The target is a 4,5-dioxygenase from Pseudomonadota.

Target sequence: MTSYKINEVINYHAHIYFDDFITRRLARELRSNLNNNFNIKLGGWKNNPVGPHTKPMYMVVFGSKLFPNLVPWLMLNRNGLSILIHPQTNDEMLDHTEHCIWMGKALYLDTEKLN

Starting nanobody, numbered sequentially rather than by an antibody scheme: DVQLVESGGGLVQAGGSLRLSCAASGFTVGNAFMYWGRQAPGKGREWVSGILKGASSGAYASSVKGRFTISRDNAKNTLYLQMNNLKPEDTALYYCVKEKDDDDDDSTDADGFDYWGQGTQVTVSS

Here is the predicted structure of the unmutated complex.
Amino acid sequence: MTSYKINEVINYHAHIYFDDFITRRLARELRSNLNNNFNIKLGGWKNNPVGPHTKPMYMVVFGSKLFPNLVPWLMLNRNGLSILIHPQTNDEMLDHTEHCIWMGKALYLDTEKLN
Amino acid sequence: DVQLVESGGGLVQAGGSLRLSCAASGFTVGNAFMYWGRQAPGKGREWVSGILKGASSGAYASSVKGRFTISRDNAKNTLYLQMNNLKPEDTALYYCVKEKDDDDDDSTDADGFDYWGQGTQVTVSS
Repeated sequence: MTSYKINEVINYHAHIYFDDFITRRLARELRSNLNNNFNIKLGGWKNNPVGPHTKPMYMVVFGSKLFPNLVPWLMLNRNGLSILIHPQTNDEMLDHTEHCIWMGKALYLDTEKLN
Repeated sequence: DVQLVESGGGLVQAGGSLRLSCAASGFTVGNAFMYWGRQAPGKGREWVSGILKGASSGAYASSVKGRFTISRDNAKNTLYLQMNNLKPEDTALYYCVKEKDDDDDDSTDADGFDYWGQGTQVTVSS
């Protein structure tokens, strides 16, 4: 089958990137607002690149029911930060490449780290 | 143990200058993400100026850019805030903050684990 099925999506991830002091403060404020306003799960704050991510970032895990509220909210409230949004499936390569969305400036991902 | 002790506040006339100091212990200031925050009466806390670990220059809130300068002296383990051309709206309790390291504390609420000094009062009269 050449069509992918939505019911194979386990969760969604949003990765919020920062690198200088200003974007770091904006990312902290956004993290607090996300945690206070949405039923999400926060990943750890990564001051150094990890996995395929080439800039400091943190992860937000959220379910499909929250997608239509959270994603537009991020569009309006990301305050200039780059955000990668992708589904979580059994195929991490596709999740981070063909099946992802970028808000703001799209960043390079080191997909060799997904092997 | 992490400790942060601010000093250098006081009463100053508009247009004047002050230099705040934050003596740190329990860590090396050059190896930490640090910033100065302030809280004016009846207002929430706001960041003022910060410095990344290893950086030689700082970042500034738009309200203080060009007037304030953050620096550190690793030999004295001290963070500084030079405040020039002070305005009445700069009146606030100023405090030094050390941000926590990466995931050291299960970081689902990182803001609750920053280390704060007691603060030093700056009052700018018109």

Every structure and outcome here is a computer prediction, and none has been tested in the lab.

The first trial makes the change L52→Y in the nanobody's CDR2, and it is predicted to weaken binding. Tyrosine puts a larger, hydroxyl-bearing ring in place of a branched hydrocarbon. The model cannot place either version on the target with confidence, so there are no contacts to explain the loss. The starting design remains the current lead.

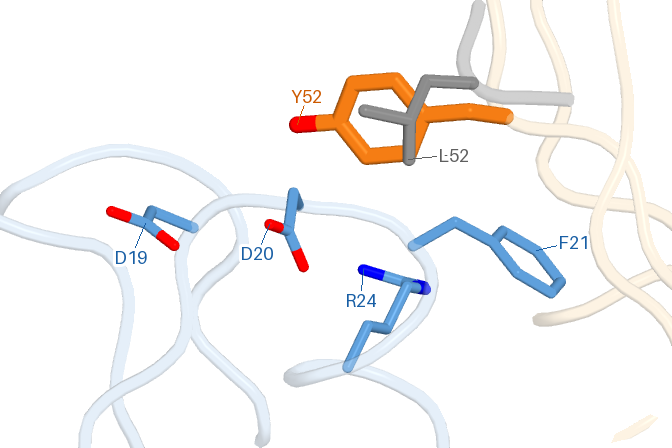
L52→Y, with the old side chain in gray, the new one in orange and target residues D19, D20, F21 and R24 in blue. Each close-up shows one of several predicted models, with close polar atoms joined by dashes; the text follows the consensus of the predictions, so the two can differ.

Next comes G50→A/D101→N/T108→S, and predicted binding is reduced. The changes add a methyl group in CDR2 and remove a charge and a methyl group from CDR3. The pose is still uncertain, and none of them can be singled out as the cause.

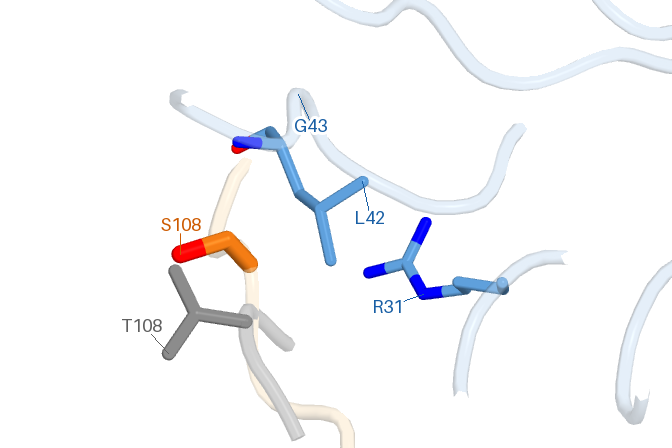
T108→S, shown with target residues R31, L42 and G43.

A59→I/E99→Y gives a poorer predicted binder. It enlarges a small CDR2 side chain and trades a CDR3 acid for an aromatic ring. Without a reliable pose, either the added bulk or the lost charge could be responsible.

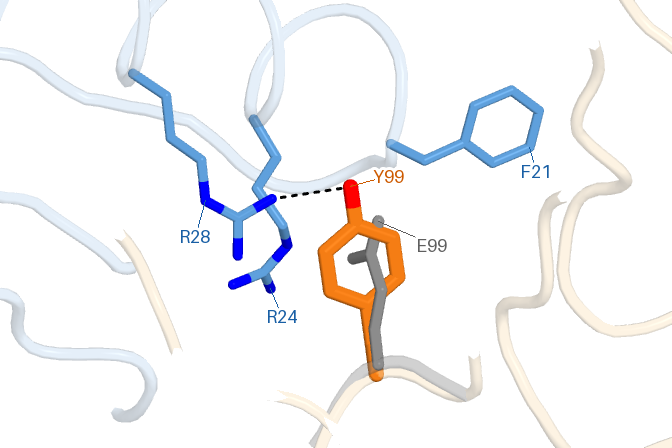
E99→Y with target residues F21, R24 and R28, the old binder overlaid on the new pose.

D103→N is predicted to be harmless, though it brings no gain and is not kept. Asparagine preserves aspartate's shape without its charge, which suggests that this one charge in CDR3's long acidic run matters little here. The placement on the target remains unresolved.

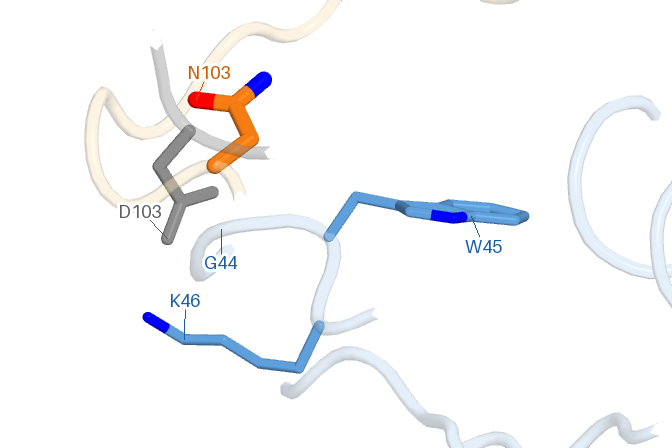
D103→N alongside target residues G44, W45 and K46.

The CDR2 change A59→N is predicted to be harmful. This position has now lost with a larger polar residue alone and with a larger hydrophobic one in company. It may prefer something small, although no dependable contacts back that up.

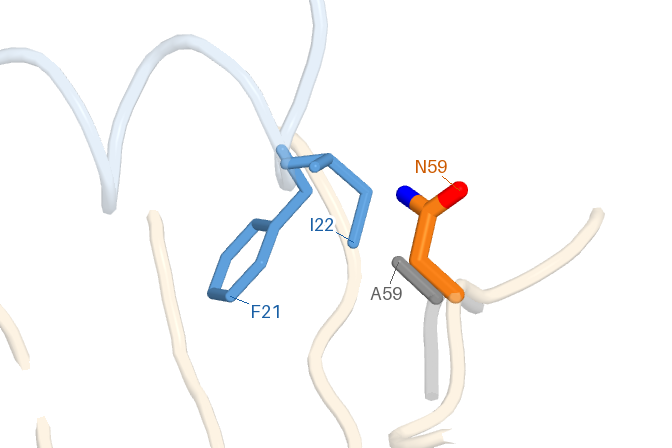
A59→N, with target residues F21 and I22.

With Y35→Q/L52→Y, predicted binding falls. CDR1 gives up an aromatic ring for a flexible amide, and the pose is again unclear. Since L52→Y was unfavorable by itself, this trial says little about the nanobody's position 35.

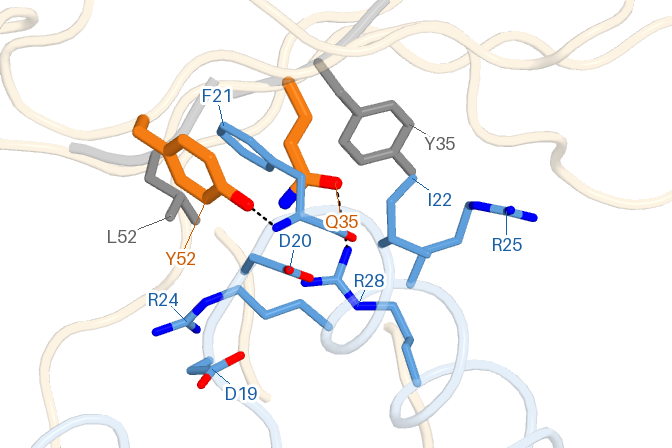
Y35→Q/L52→Y, shown with target residues D19 to I22, R24, R25 and R28.

I51→V/A59→V, both in CDR2, is predicted to weaken binding. One side chain shrinks and the other grows. The result fits a preference for alanine at 59, but the change at 51 could also be at fault, and no trustworthy pose separates the two.

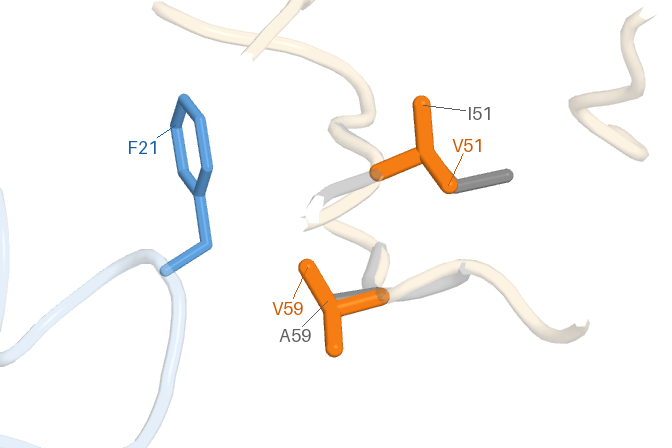
I51→V/A59→V with target residue F21, the old binder superimposed on the new pose.

E99→P makes a poorer predicted binder. Proline removes a negative charge and a backbone hydrogen-bond donor near the start of CDR3, and it restricts how the loop can bend. The uncertain structure does not show which effect counts.

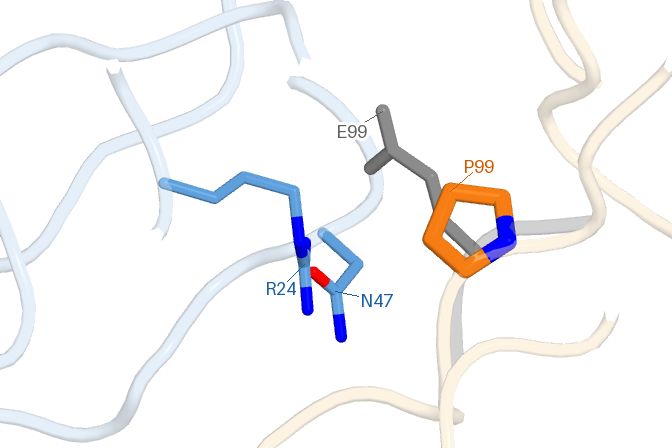
E99→P with target residues R24 and N47, the old binder laid over the new pose.

For L52→F/E99→K/D103→F, predicted binding is reduced. The trial adds aromatic rings to CDR2 and CDR3 and reverses the charge at 99, still without a convincing pose. Every design that has replaced the nanobody's L52 or E99 has fared worse, though the blame here cannot be divided.

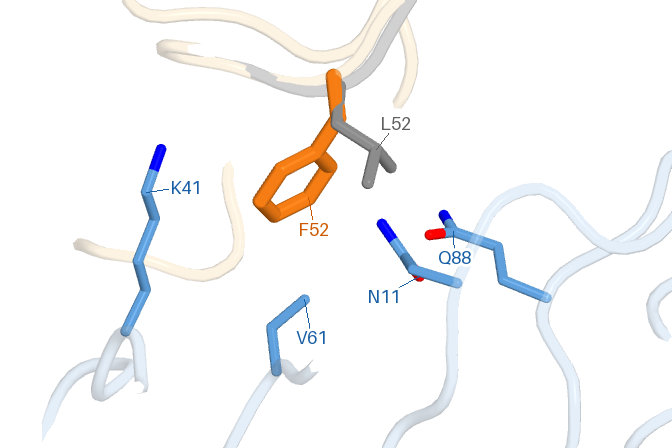
L52→F with target residues N11, K41, V61 and Q88, the old binder overlaid on the new pose.

S107→D leaves predicted binding essentially unchanged. Another acid in CDR3 seems to be tolerated, but it does not settle the nanobody onto the target. The starting design is still the current lead.

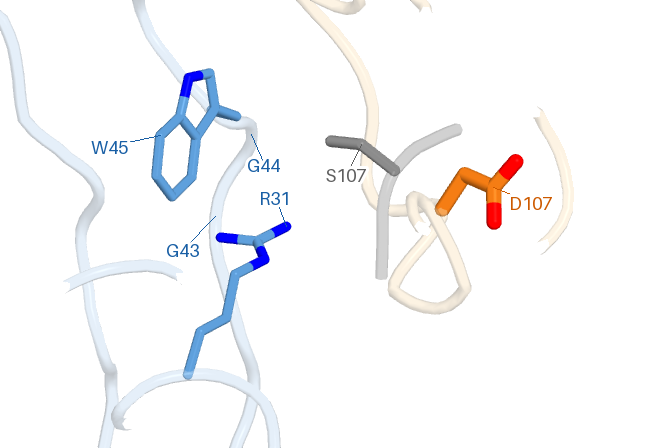
S107→D, shown with target residues R31, G43, G44 and W45.

D102→K is predicted to be helpful, and it becomes the current lead. The lysine interrupts CDR3's string of aspartates with a positive charge, yet it has no consistent contact with the target. Contacts therefore do not explain the gain, which may come indirectly from how the loop arranges itself.

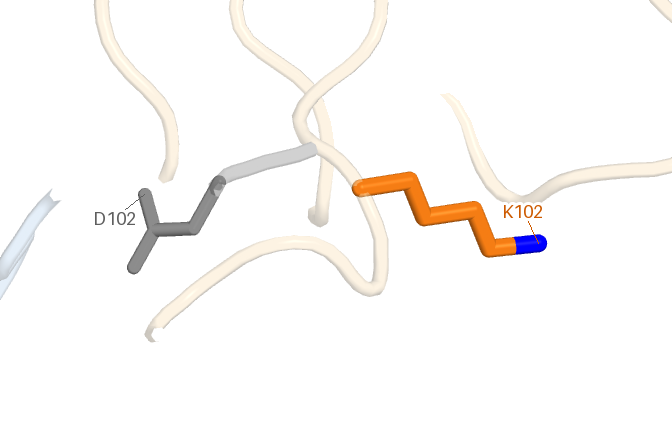
D102→K, with the old binder overlaid on the new pose and no target residue near enough to draw.

Further along CDR3, D105→I is predicted to strengthen binding. The aspartate only grazed the target's W45, K46 and N47. The isoleucine rests against W45, forms a main-chain-to-main-chain hydrogen bond with it, and uses its backbone to bond to the target's R31. A hydrophobic side chain plausibly suits the tryptophan ring better than a carboxylate, which is costly to pull out of water.

The pose shifts too. The nanobody's K102 backbone now bonds to the target's N47, and its D103 to the backbone of N47 and N48. Meanwhile its F33 leaves N47, and its E99 stops packing against the target's R28. The gain may belong to this whole rearrangement, and the change is carried forward.

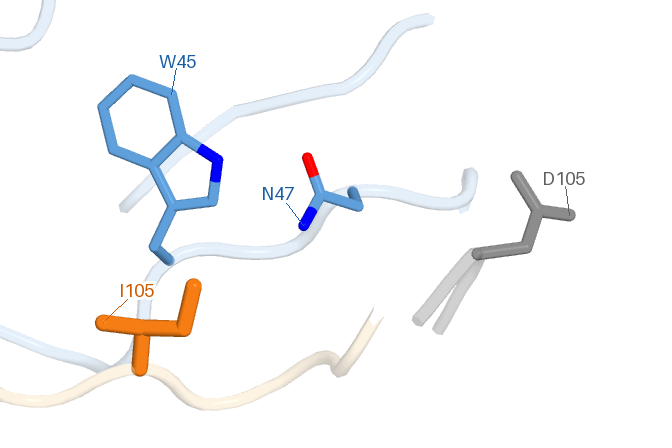
D105→I with target residues W45 and N47, the old binder superimposed on the new pose.

K102→F yields a better predicted binder and the new current lead. Both residues make the same backbone hydrogen bond to the target's N47, and the ring adds no contact of its own. The interface offers no clear reason for the improvement, but the positive charge at 102 appears to be dispensable.

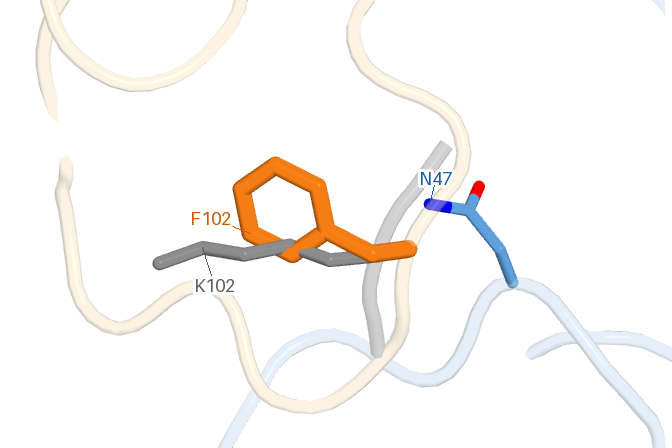
K102→F beside target residue N47.

With F33→N/D106→Y, predicted binding is improved. In CDR3, the tyrosine keeps the backbone hydrogen bond that aspartate made to the target's R31 and also lies against the target's G43 and G44. Glycines leave the main chain exposed, offering a surface that a flat ring can cover.

In CDR1, the asparagine only brushes the target's R24, where phenylalanine had packed, and the nanobody's I105 loses its packing on the target's W45. The tyrosine is a plausible source of the gain, but it is not tested alone. Both changes are kept.

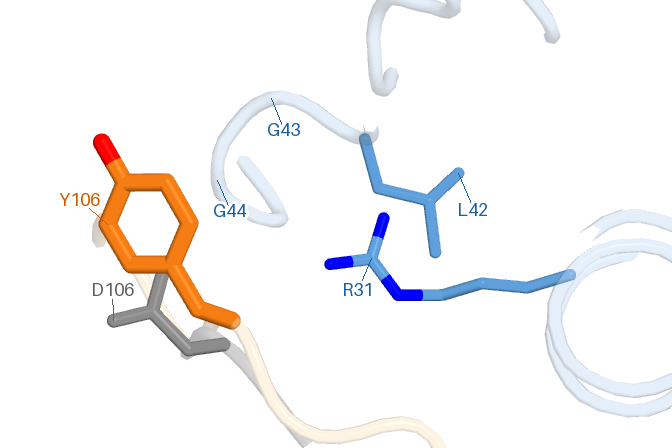
D106→Y, shown with target residues R31, L42, G43 and G44.

N31→D/F102→D/F113→Y is predicted to strengthen binding. The nanobody's position 31, in CDR1, has no lasting target contact before or after. Position 102 returns to its original aspartate and retains its backbone bond to the target's N47. At 113 in CDR3, tyrosine packs against the target's R28 and W45 as phenylalanine did, and adds a hydrogen bond to the target's R31, presumably through its hydroxyl.

Elsewhere, the nanobody's K100 gains a backbone bond to N47 and its I105 settles back onto W45, while its D103 loses its hold on the target's K46, N47 and N48. Adding a polar bond while preserving ring packing is an appealing explanation, though the credit cannot be assigned to one change. All three enter the current lead.

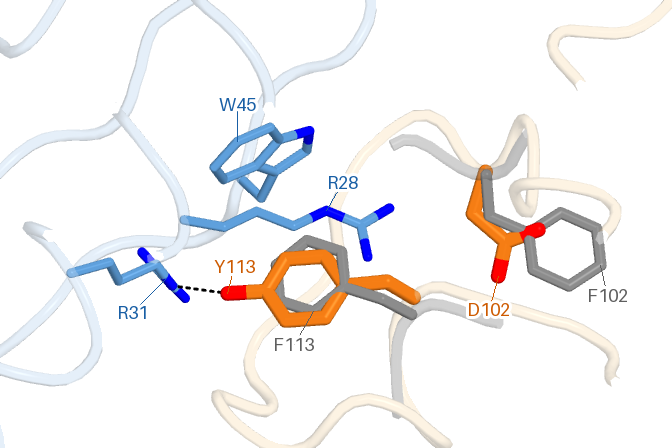
F102→D/F113→Y with target residues R28, R31 and W45.

A110→P in CDR3 is predicted to be very harmful. The alanine had no regular contact with the target, whereas proline packs against the target's E29 and S32 and makes a backbone hydrogen bond to its R28. The nanobody's D103, D104 and S107 also pick up hydrogen bonds, to the target's N47, W45 and R31 respectively.

However, the target's R25 loses both its salt bridge with the nanobody's E99 and its packing with the nanobody's Y35, and the bond from the Y106 backbone to the target's R31 disappears. The rigid proline probably reshapes the loop, creating new contacts at the expense of more valuable ones. It is discarded.

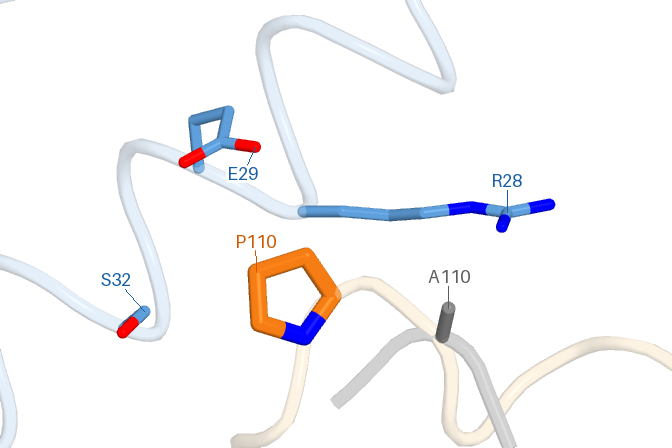
A110→P with target residues R28, E29 and S32, the old binder laid over the new pose.

M34→N in CDR1 leaves predicted binding about where it was. Methionine and asparagine both make only glancing contact with the target's F21, so the interface probably depends little on this side chain. The change is not adopted.

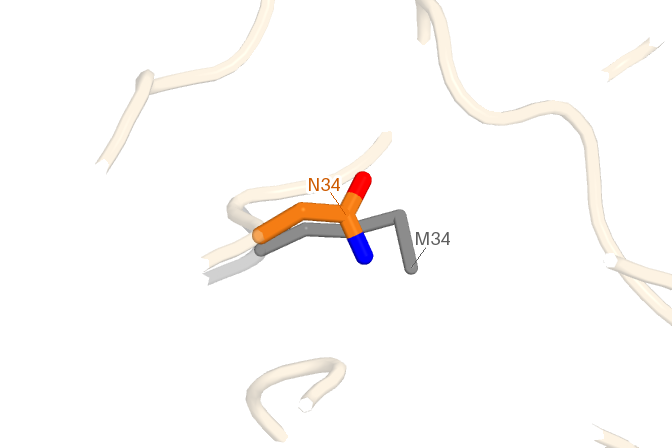
M34→N, with no target residue close enough to be drawn.

The best design overall is the starting nanobody with N31→D/F33→N/D105→I/D106→Y/F113→Y. It is a far better predicted binder than the start, and its interface is now modelled with confidence.

Final sequence: DVQLVESGGGLVQAGGSLRLSCAASGFTVGDANMYWGRQAPGKGREWVSGILKGASSGAYASSVKGRFTISRDNAKNTLYLQMNNLKPEDTALYYCVKEKDDDDIYSTDADGYDYWGQGTQVTVSS

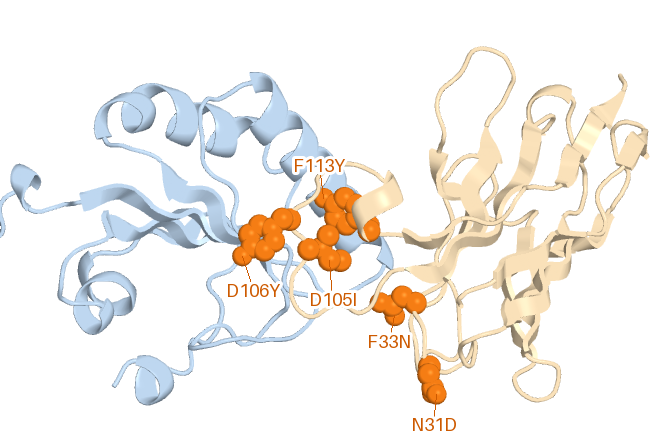
The final complex, with the target in pale blue, the nanobody in pale orange and the side chains that differ from the start as orange spheres.

On this target, the predictions favor a binder that covers a hydrophobic patch, pairs acids with a row of arginines and follows the backbone of a neighboring loop. The patch, the target's helical F21 and I22, calls for nonpolar surface. The nanobody's Y35, L52, A59 and framework W47 all pack on F21, with W47 and A59 also covering I22, and Y35 and W47 reaching the target's R25.

The positive residues call for acids. The nanobody's E99 forms salt bridges with the target's R24, R25 and R28, its D114 with R28, and its D104 with K46. Tyrosine suits position 113, where it can pack on the target's R28 and W45 while bonding to the target's R31.

Along the target's loop from G43 to N47, the predictions favor a hydrophobic residue at the nanobody's 105, against W45, and a flat ring at 106, over the glycines. Backbone hydrogen bonds run from both positions to the target's R31, from 105 to W45, and from 100 and 102 to N47, with 102 making its bond whether it is lysine, phenylalanine or aspartate. The nanobody's T108 adds packing on the target's N35.

The predictions argue most strongly against proline at 110. They also discourage replacing the nanobody's E99, putting an aromatic ring at 52 or enlarging A59, though those trials lacked a reliable pose and often combined changes. New contacts are worth having only if the ones that anchor the interface survive.